# Substitutions in a minibinder against an Oryza GRF-type domain-containing protein

The target is a GRF-type domain-containing protein from Oryza, possibly a single domain of it.

Target sequence: MGSSRSEGSSSSSARQPYGSPIPYRVGPFEYEPAVLCRCELKAARWISWSVDNPGRRYFKCRNARKGGCDFYAWHDGPTSSFLREVLNDLTRCCHSLRREKADAVKEVEELRVKSEEQCREFASVGRELA

Starting binder sequence: QPPGISEFDRIMQNLHEDLEDEIDREDEADKAAGVSPEERARRRAEREARMDATMEAAQDAYIIAQ

Co-folded model of the target and the binder:
């Protein structure tokens, strides 16, 4: 039987489907059991979002850019062509929605700035008439 | 290099590592400044959310540039 709803459970396995690499709501070192690189340190686990390997997890030396080693290893086997197509389609959909959201946010900010300018101009006219 | 690790994956990973290093430095600065553990956790979560958004934007830009 699982334990009660305990502190940290939801955050450690949270499912964040967005971003690249998507941490799957965990950091690159928040996994068990540890996989060691050639430096004998816990390797970072990443998620590929390339067209060829969407959603496929892999390990890399945590210090690869800092004088570590060239360790790379796939955690997951090759993604089936069907699942790859589905994941790429979903990623494209998420891109479109993120772009639409960003455009909307930009438009709201532009309107906010314009509104503040009009309020300052109106206040200025009021002082002139006084 | 294992087959299937692309230049795209490397670019995204390098960006993510850079952003995580920055977050780590900011958190260490907060710790040194005496920020409470609860506020440090809140600030880190916000920084990680911004990192996720940055990673998403970078992925989209790279895909468009292809």
């Amino acid at each position: 039987m699982g334990s009660s709803r305990s502190e940290g459970s939801s955050s450690s396995s949270a499912r964040q489907p967005y971003g690249s690499p998507i941490p799957y709501r965990v950091g690159p070192f928040e996994y068990e059991p540890a996989v060691l690189c050639r430096c004998e340190l816990k390797a970072a686990r990443w998620i590929s979002w390339s067209v060829d390997n969407p959603g496929r997890r892999y390990f890399k030396c945590r210090n690869a850019r800092k004088g570590g080693c060239d360790f790379y290893a796939w955690h997951d086997g090759p993604t089936s062509s069907f699942l790859r197509e589905v994941l790429n389609d979903l990623t494209r959909c998420c891109h479109s929605l993120r772009r639409e959201k960003a455009d909307a946010v930009k438009e709201v900010e532009e309107l906010r700035v314009k509104s503040e300018e009009q309020c300052r101009e109106f206040a200025s006219v009021g002082r002139e008439l006084a | 290099q294992p087959p299937g690790i692309s230049e795209f994956d490397r670019i995204m990973q390098n960006l993510h590592e850079d952003l995580e290093d920055e977050i780590d430095r900011e958190d260490e600065a907060d710790k040194a400044a005496g920020v409470s553990p609860e506020e440090r956790a809140r600030r880190r979560a916000e920084r990680e959310a911004r990192m996720d958004a940055t990673m998403e934007a970078a992925q989209d830009a790279y895909i468009i540039a292809q």

All structures and outcomes here are computational predictions, and none comes from a laboratory measurement.

## Helix 1 and the binder's N-terminus

Trial 1 makes Asp9Thr in helix 1 of the binder. In summary, the prediction is a setback. Neither the starting design nor the variant is placed reliably on the target, so contacts cannot explain the difference. The starting design remains the parent, meaning the best design so far, on which the next trial is built.

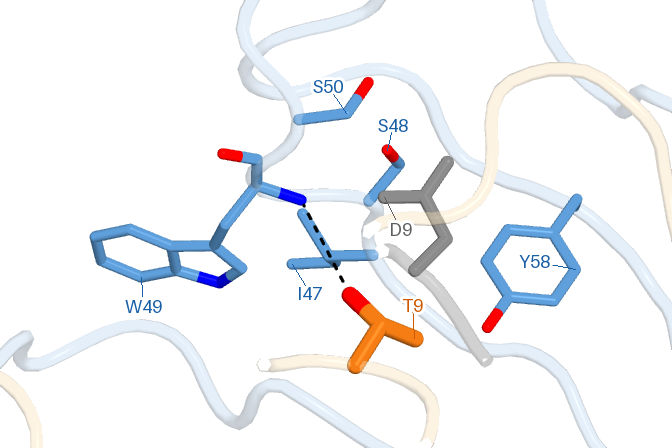
Binder Asp9Thr with target Ser48, Trp49 and Tyr58, showing the old side chain in gray, the new one in orange and target residues in blue. In every panel, a dashed line is a polar contact in that particular model; the text follows the consensus of the predictions, so the two can differ.

Trial 2 pairs Pro2Gly, in the N-terminal loop, with Glu17Phe in helix 1. This variant is predicted to bind the target worse. Glycine loosens the backbone and phenylalanine replaces a negative charge with an aromatic ring, but there is still no dependable model of the complex in which to interpret either change. Both are discarded.

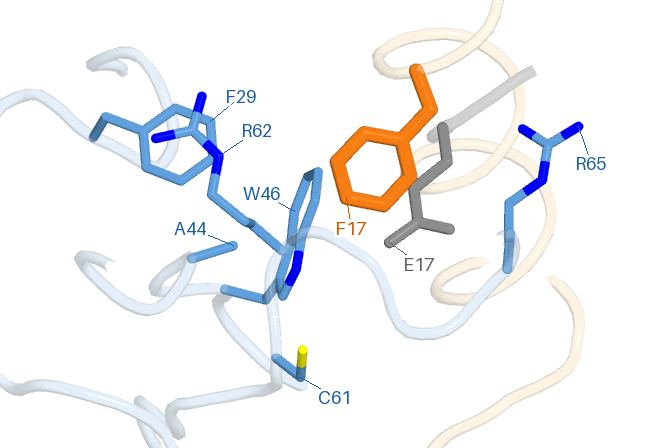
Binder Glu17Phe with target Phe29, Trp46, Arg62 and Arg65.

Trial 3 introduces His16Tyr in helix 1. Scoring suggests far better binding. The binder now takes up a well-defined position, with Tyr16 resting against target Pro28 and Trp46. Tyrosine offers a larger, less polar ring than histidine, and aromatic rings pair well with both proline and tryptophan, which plausibly anchors the helix. As the only change, His16Tyr accounts for the gain, and this variant becomes the parent.

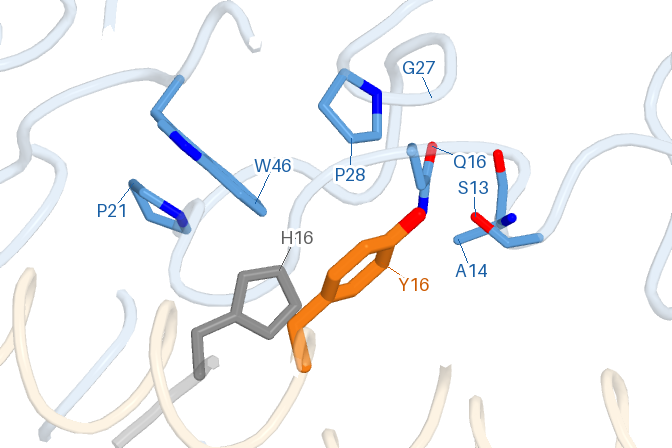
Binder His16Tyr with target Pro21, Gly27, Pro28 and Trp46.

Trial 4 combines Gln1Met at the N-terminus with Glu20Pro in helix 1. The computed result is a large setback. In the parent, Gln1 only grazes target Tyr72, and Glu20 is similarly marginal at target Phe29, yet the variant has no reliable placement. Proline lacks the amide hydrogen needed for helical hydrogen bonding, so distortion of helix 1 is a likelier cause than lost contacts. The parent is retained.

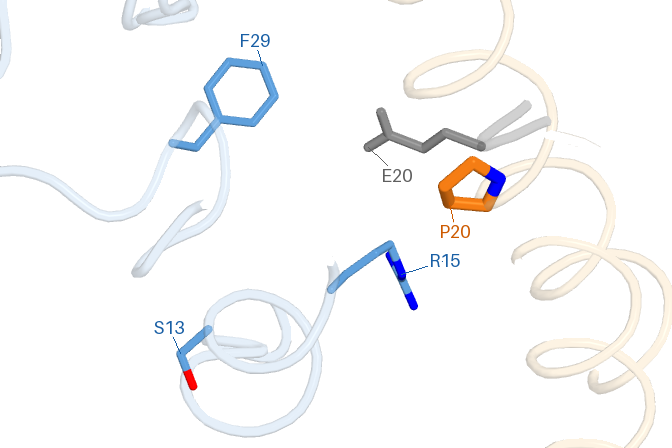
Binder Glu20Pro with target Ser13, Arg15 and Phe29.

Trial 5 makes Gln13Phe and Glu17Arg, both in helix 1. The variant is expected to bind far worse. Both original residues lie against target Trp46. Gln13 also contacts target Lys60 and hydrogen-bonds to target Tyr58, while Glu17 forms a salt bridge with target Arg65. After substitution, the binding mode becomes uncertain. Arg17 may repel its former partner and Phe13 may crowd its site, but the effects cannot be separated. Neither is kept.

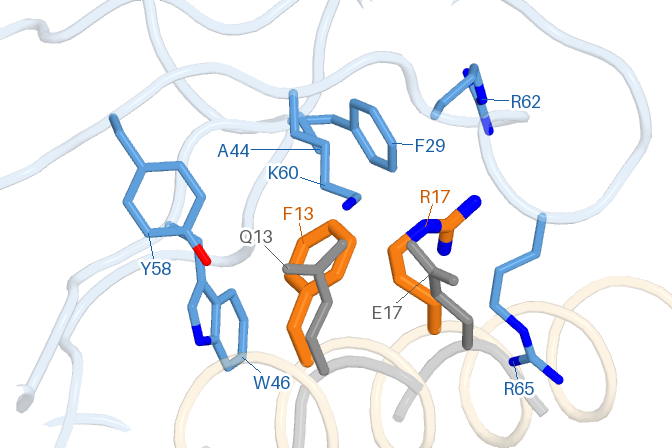
Binder Gln13Phe and Glu17Arg with target Trp46, Tyr58, Lys60 and Arg65.

Trial 6 tests Phe8Met and Glu20Ile in helix 1. Scoring suggests essentially unchanged binding. Phe8 brushes target Gly19 and Trp49, whereas Met8 brushes target His95, and Ile20 finds no consistent partner. The binder shifts, bringing Met12 against target Tyr18 and letting Gln59 hydrogen-bond to target Arg98. Both replaced side chains are peripheral in this parent, which may explain the tolerance. The parent stays.

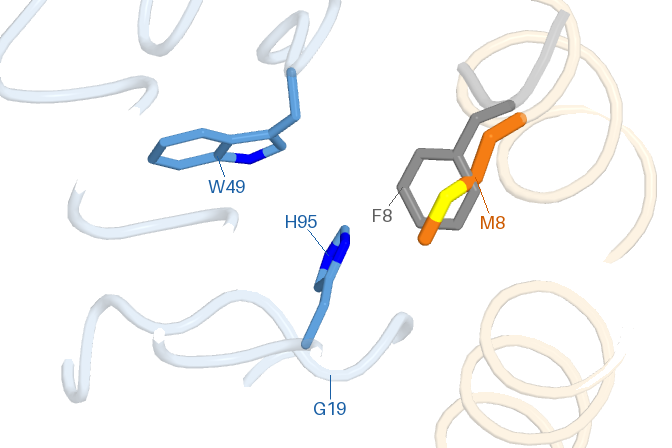
Binder Phe8Met with target Gly19, Trp49 and His95.

Trial 7 joins Gln13Trp with Glu20Gln. The predicted outcome is a large setback. The parent's Gln13 contacts with target Trp46, Tyr58 and Lys60 give way to a poorly defined complex. Position 20 hardly reaches the target and has already tolerated isoleucine, so suspicion falls on Trp13. Together with trial 5, this suggests that position 13 lacks room for an aromatic ring. The pair is dropped.

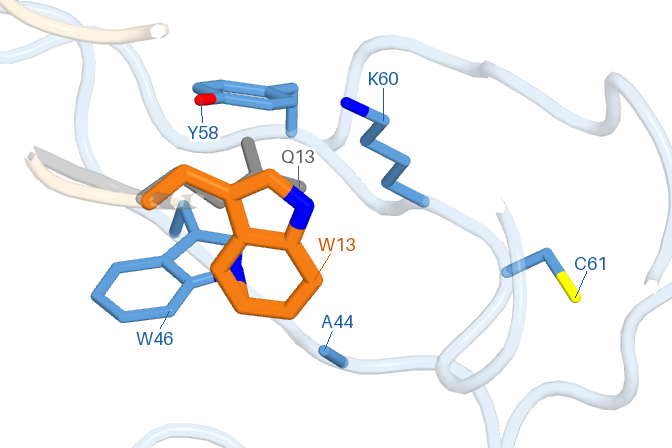
Binder Gln13Trp with target Trp46, Tyr58 and Lys60.

## Both helices and the adjoining loop

Trial 8 makes Ile64Val near the end of helix 2. In the model, this variant binds about as well as the parent. Ile64 leans on target Ala102, while Val64, in a shifted complex, makes a backbone hydrogen bond to target Arg99. The salt bridge between binder Asp52 and target Arg15 disappears. The gains and losses may roughly cancel, and Ile64 is retained.

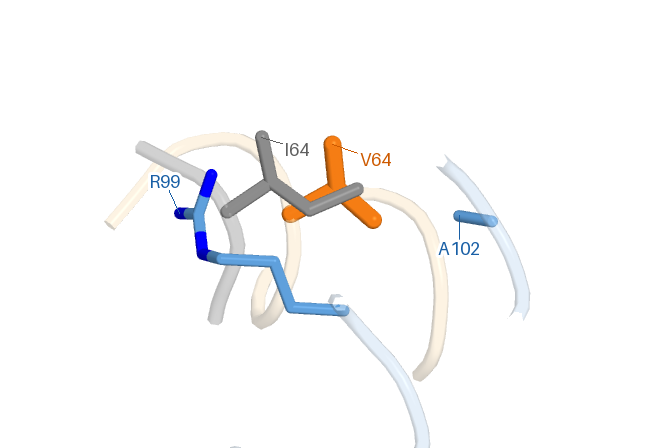
Binder Ile64Val with target Arg99 and Ala102.

Trial 9 combines Ile5Ala in the loop with Asp52Glu in helix 2. Scoring suggests little change in binding. Ile5 sits against target Tyr58 and Trp74, but Ala5 makes no lasting contact. Glu52 gives up the salt bridge to target Arg15 and only skims target Pro23 and Tyr24. These losses do not explain a neutral result. The binder adopts a different arrangement, so the trial says little about either residue's value in the original one. The parent is unchanged.

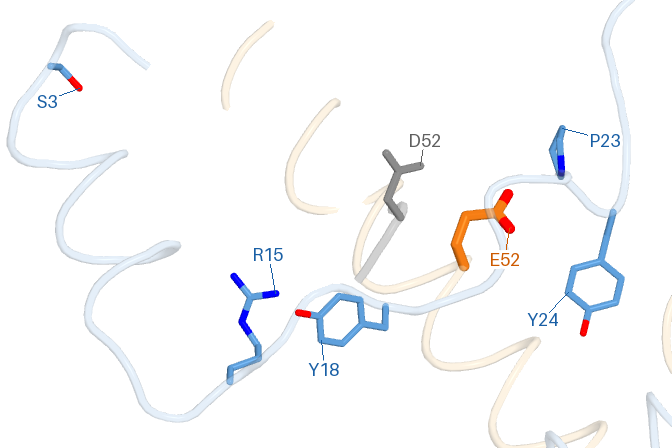
Binder Asp52Glu with target Arg15, Pro23 and Tyr24.

Trial 10 introduces Gln13Val in helix 1 and Met55Gln in helix 2. In summary, the prediction is an improvement. Val13 keeps the contact with target Trp46 but not those with target Lys60 and Tyr58, and binder Asp52 loses its salt bridge to target Arg15. Position 55 has no regular target partner before or after. A compact nonpolar residue may suit the tryptophan surface, consistent with the aromatic variants at position 13, but the contacts alone do not explain the gain and neither substitution is isolated. Both pass into the new parent.

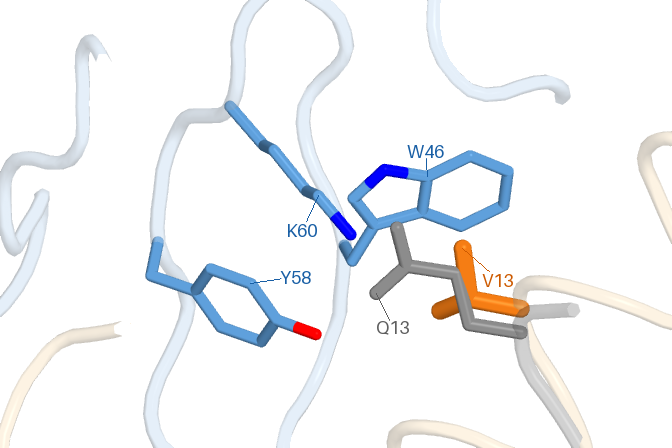
Binder Gln13Val with target Trp46, Tyr58 and Lys60.

Trial 11 places Phe8Pro early in helix 1. The variant is predicted to bind far worse. In the current parent, Phe8 packs against target Trp49, whereas Pro8 has no stable contact. The binder moves, and its loop loses the Gly4 hydrogen bonds to target Ser50 and Asn53 and the Ile5 contact with target Trp74. New helix 2 contacts with target Trp49, His95 and Arg98 do not compensate. Since methionine is tolerated here in trial 6, proline's backbone constraint may matter more than the missing aromatic ring. Phe8 stays.

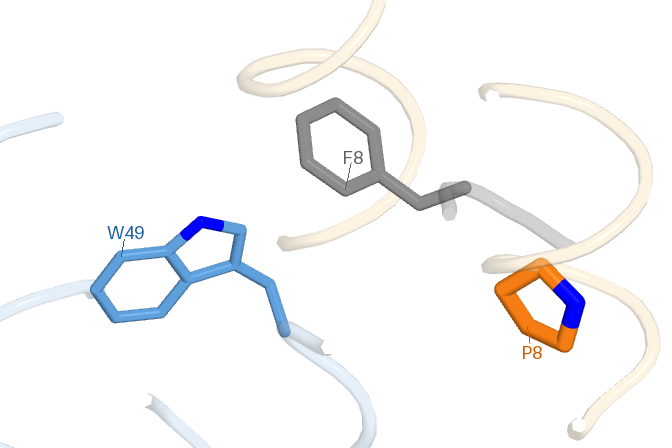
Binder Phe8Pro with target Trp49.

Trial 12 pairs Ile5Ala with Glu56Lys in helix 2. Scoring suggests much poorer binding. The packing of Ile5 against target Tyr58 and Trp74 shrinks to glancing contacts with target Ser48, Ser50 and Tyr58, and binder Gly4 loses its hydrogen bond to target Asn53. Glu56 lies just within reach of target Arg98, while Lys56 instead grazes target Pro17 and Tyr18. Reduced loop packing and charge repulsion could both contribute, although trial 9 shows that a design with Ala5 need not fare worse. Neither substitution is kept.

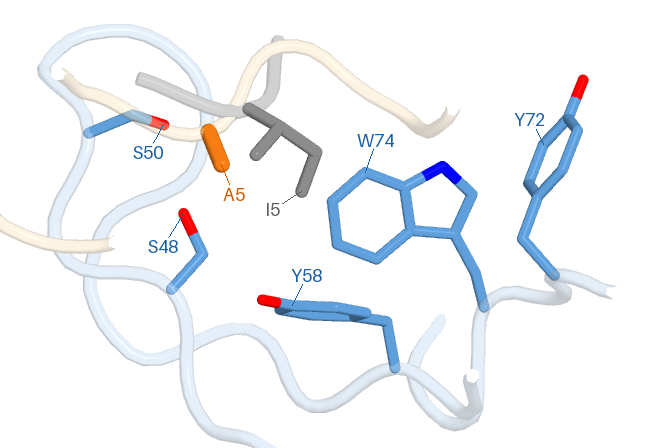
Binder Ile5Ala with target Ser48, Ser50, Tyr58 and Trp74.

Trial 13 makes Ile5Met in the loop and Asp60Glu in helix 2. The computed result is a large setback. Met5 still meets target Tyr58 but exchanges target Trp74 for Lys60, and Glu60 does not reproduce the Asp60 salt bridge to target Arg98. The binder shifts and loses both Gly4 hydrogen bonds. Each substitution preserves chemical class while lengthening the side chain, so shape appears to matter at one or both sites. The parent is retained.

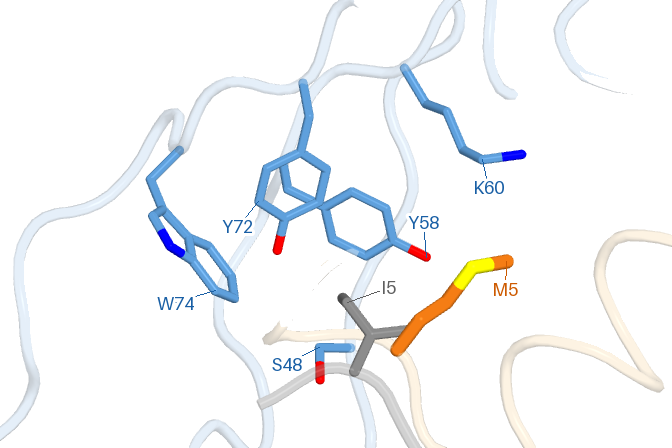
Binder Ile5Met with target Tyr58, Lys60 and Trp74.

Trial 14 combines Pro2Gly with Tyr16Arg. This variant is expected to bind much more weakly. Gly2 loses the contact that proline makes with target Tyr72, and Arg16 reaches target Trp46 but no longer Pro28. In the shifted complex, helix 1 gains contacts with target Ser50, Lys60 and Arg65, while the loop loses the Gly4 hydrogen bonds and the Ile5 contact with target Trp74. Removing either ring may unsettle the binder's placement. Both substitutions are discarded.

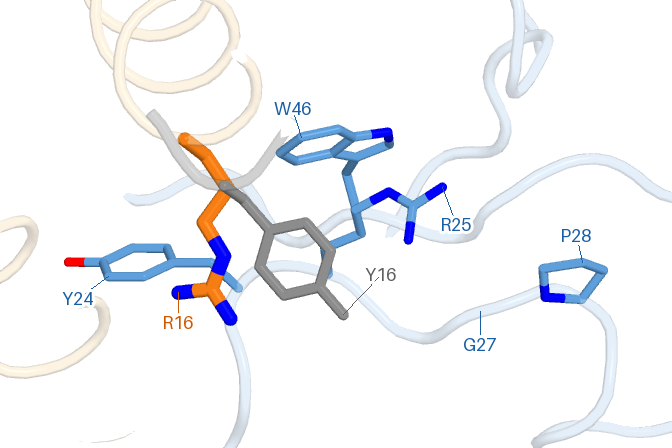
Binder Tyr16Arg with target Gly27, Pro28 and Trp46.

Trial 15 tests Asp9Met in helix 1 with Ile64Thr in helix 2. Scoring suggests far poorer binding. In the parent, Asp9 lies against target Ser48 and hydrogen-bonds both to it and to the backbone of target Trp49, while Ile64 only skirts target Arg99 and Ala102. The variant cannot be positioned with confidence. Methionine cannot replace a carboxylate's hydrogen bonds, making position 9 the more probable cause, though Thr64 may contribute. The parent stays.

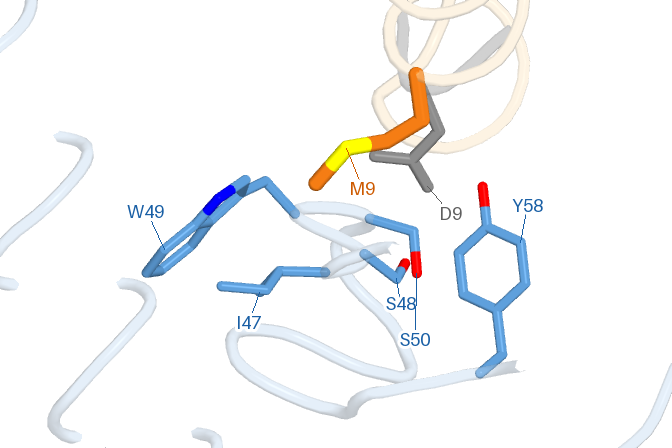
Binder Asp9Met, with the variant superimposed on the parent's pose, alongside target Ser48, Trp49 and Ser50.

## The N-terminal loop and polar helix contacts

Trial 16 makes two loop substitutions, Pro2Val and Ile5Val. The predicted outcome is an improvement. Where Pro2 meets only target Tyr72, Val2 also reaches target Tyr58 and Lys60. Val5 preserves the packing against target Tyr58 and Trp74, and binder Asp52 gains contact with target Arg15. Short, branched nonpolar side chains appear to fit this aromatic surface. The wider contact at position 2 is a plausible source of the gain, but only the pair is tested. This variant becomes the parent.

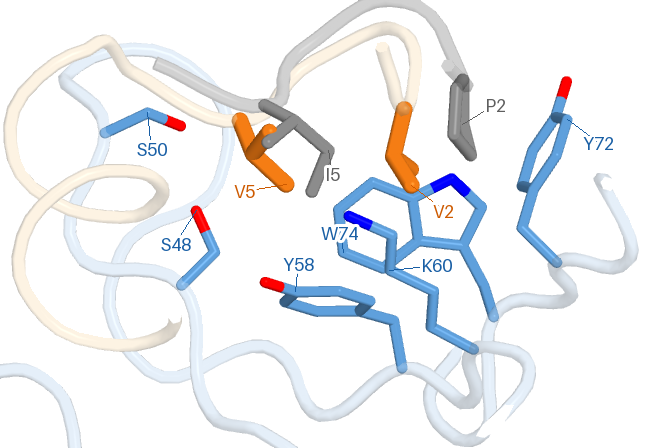
Binder Ile5Val and Pro2Val with target Tyr58, Lys60, Tyr72 and Trp74.

Trial 17 combines Gly4Ala in the loop with Glu48Val in helix 2. In the model, the variant binds worse. Ala4 keeps the backbone hydrogen bonds to target Ser50 and Asn53, but Val48 reduces a salt bridge with target Arg15 to a faint contact. As the binder shifts, Pro3 settles against target Tyr58, Ala73 and Trp74, Val2 leaves target Tyr58 and Lys60, and Glu17 no longer packs against target Trp46. The lost charge, the rearranged loop or both could be responsible. The pair is dropped.

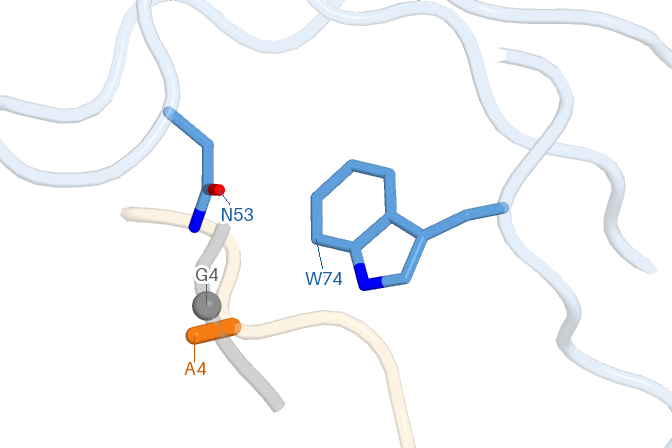
Binder Gly4Ala with target Asn53 and Trp74.

Trial 18 pairs Gly4Leu with Asn14Glu in helix 1. Scoring suggests poorer binding. Leu4 retains the backbone hydrogen bond to target Ser50 but not to Asn53. Glu14 keeps its packing and backbone hydrogen bond with target Arg65, yet loses the further hydrogen bond made by asparagine and forms no salt bridge. Binder Pro3 again moves onto target Tyr58 and Trp74 as Val2 leaves target Tyr58 and Lys60. This recurrence suggests that a side chain at position 4 changes how the loop is seated. Neither substitution is kept.

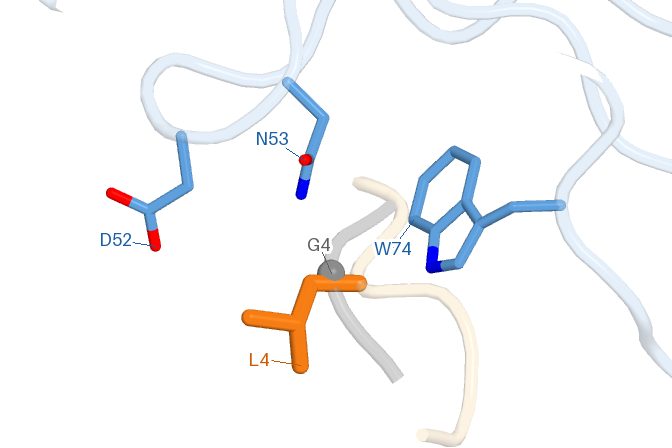
Binder Gly4Leu with target Asp52, Asn53 and Trp74.

## The interface as a whole

The best design is the trial 16 variant, carrying Pro2Val, Ile5Val, Gln13Val, His16Tyr and Met55Gln. It is predicted to bind far better than the starting design, and its interface is modelled with confidence.

Final binder sequence: QVPGVSEFDRIMVNLYEDLEDEIDREDEADKAAGVSPEERARRRAEREARMDATQEAAQDAYIIAQ

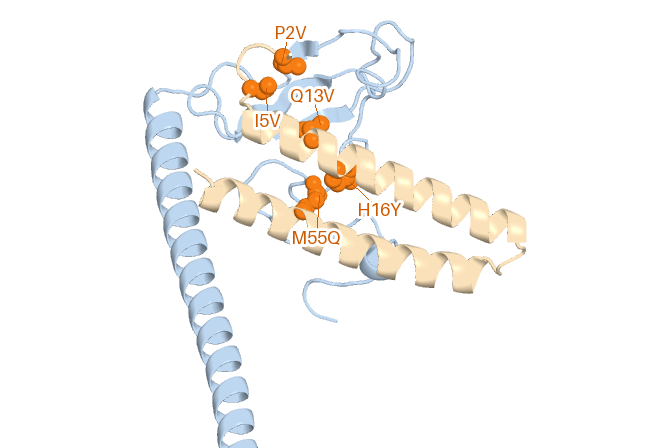
The final complex, with the target in pale blue, the binder in pale orange and side chains that differ from the start as orange spheres.

In helix 1, the predictions most clearly favor tyrosine at position 16, against target Pro28 and Trp46. They also favor a compact residue such as valine at position 13, and aspartate at position 9 for hydrogen bonds to target Ser48 and Trp49. In the loop, they favor valines at positions 2 and 5 on the surface formed by target Tyr58, Tyr72 and Trp74, with glycine at position 4 presenting its backbone to target Ser50 and Asn53.

Around this core, the modelled interface matches basic target residues with acidic binder side chains. Binder Glu17 and Asp18 pair with target Arg65, Asp21 with target Lys66, Glu48 and Asp52 with target Arg15, and Glu56 and Asp60 with target Arg98. Binder Asn14 adds hydrogen bonds to target Arg65. Further nonpolar contact comes from binder Phe8 and Met12 at target Pro21, and from Ile63 and Ile64 at target His95 and Ala102, respectively.

The predictions disfavor proline at binder positions 8 and 20, aromatic rings at 13, any tested side chain at 4, glycine at 2, methionine at 5, arginine at 16, and removal or reversal of the charges at 9, 17, 48 and 56. Most of these preferences rest on paired substitutions, so they are less certain than those for Tyr16 and against Pro8.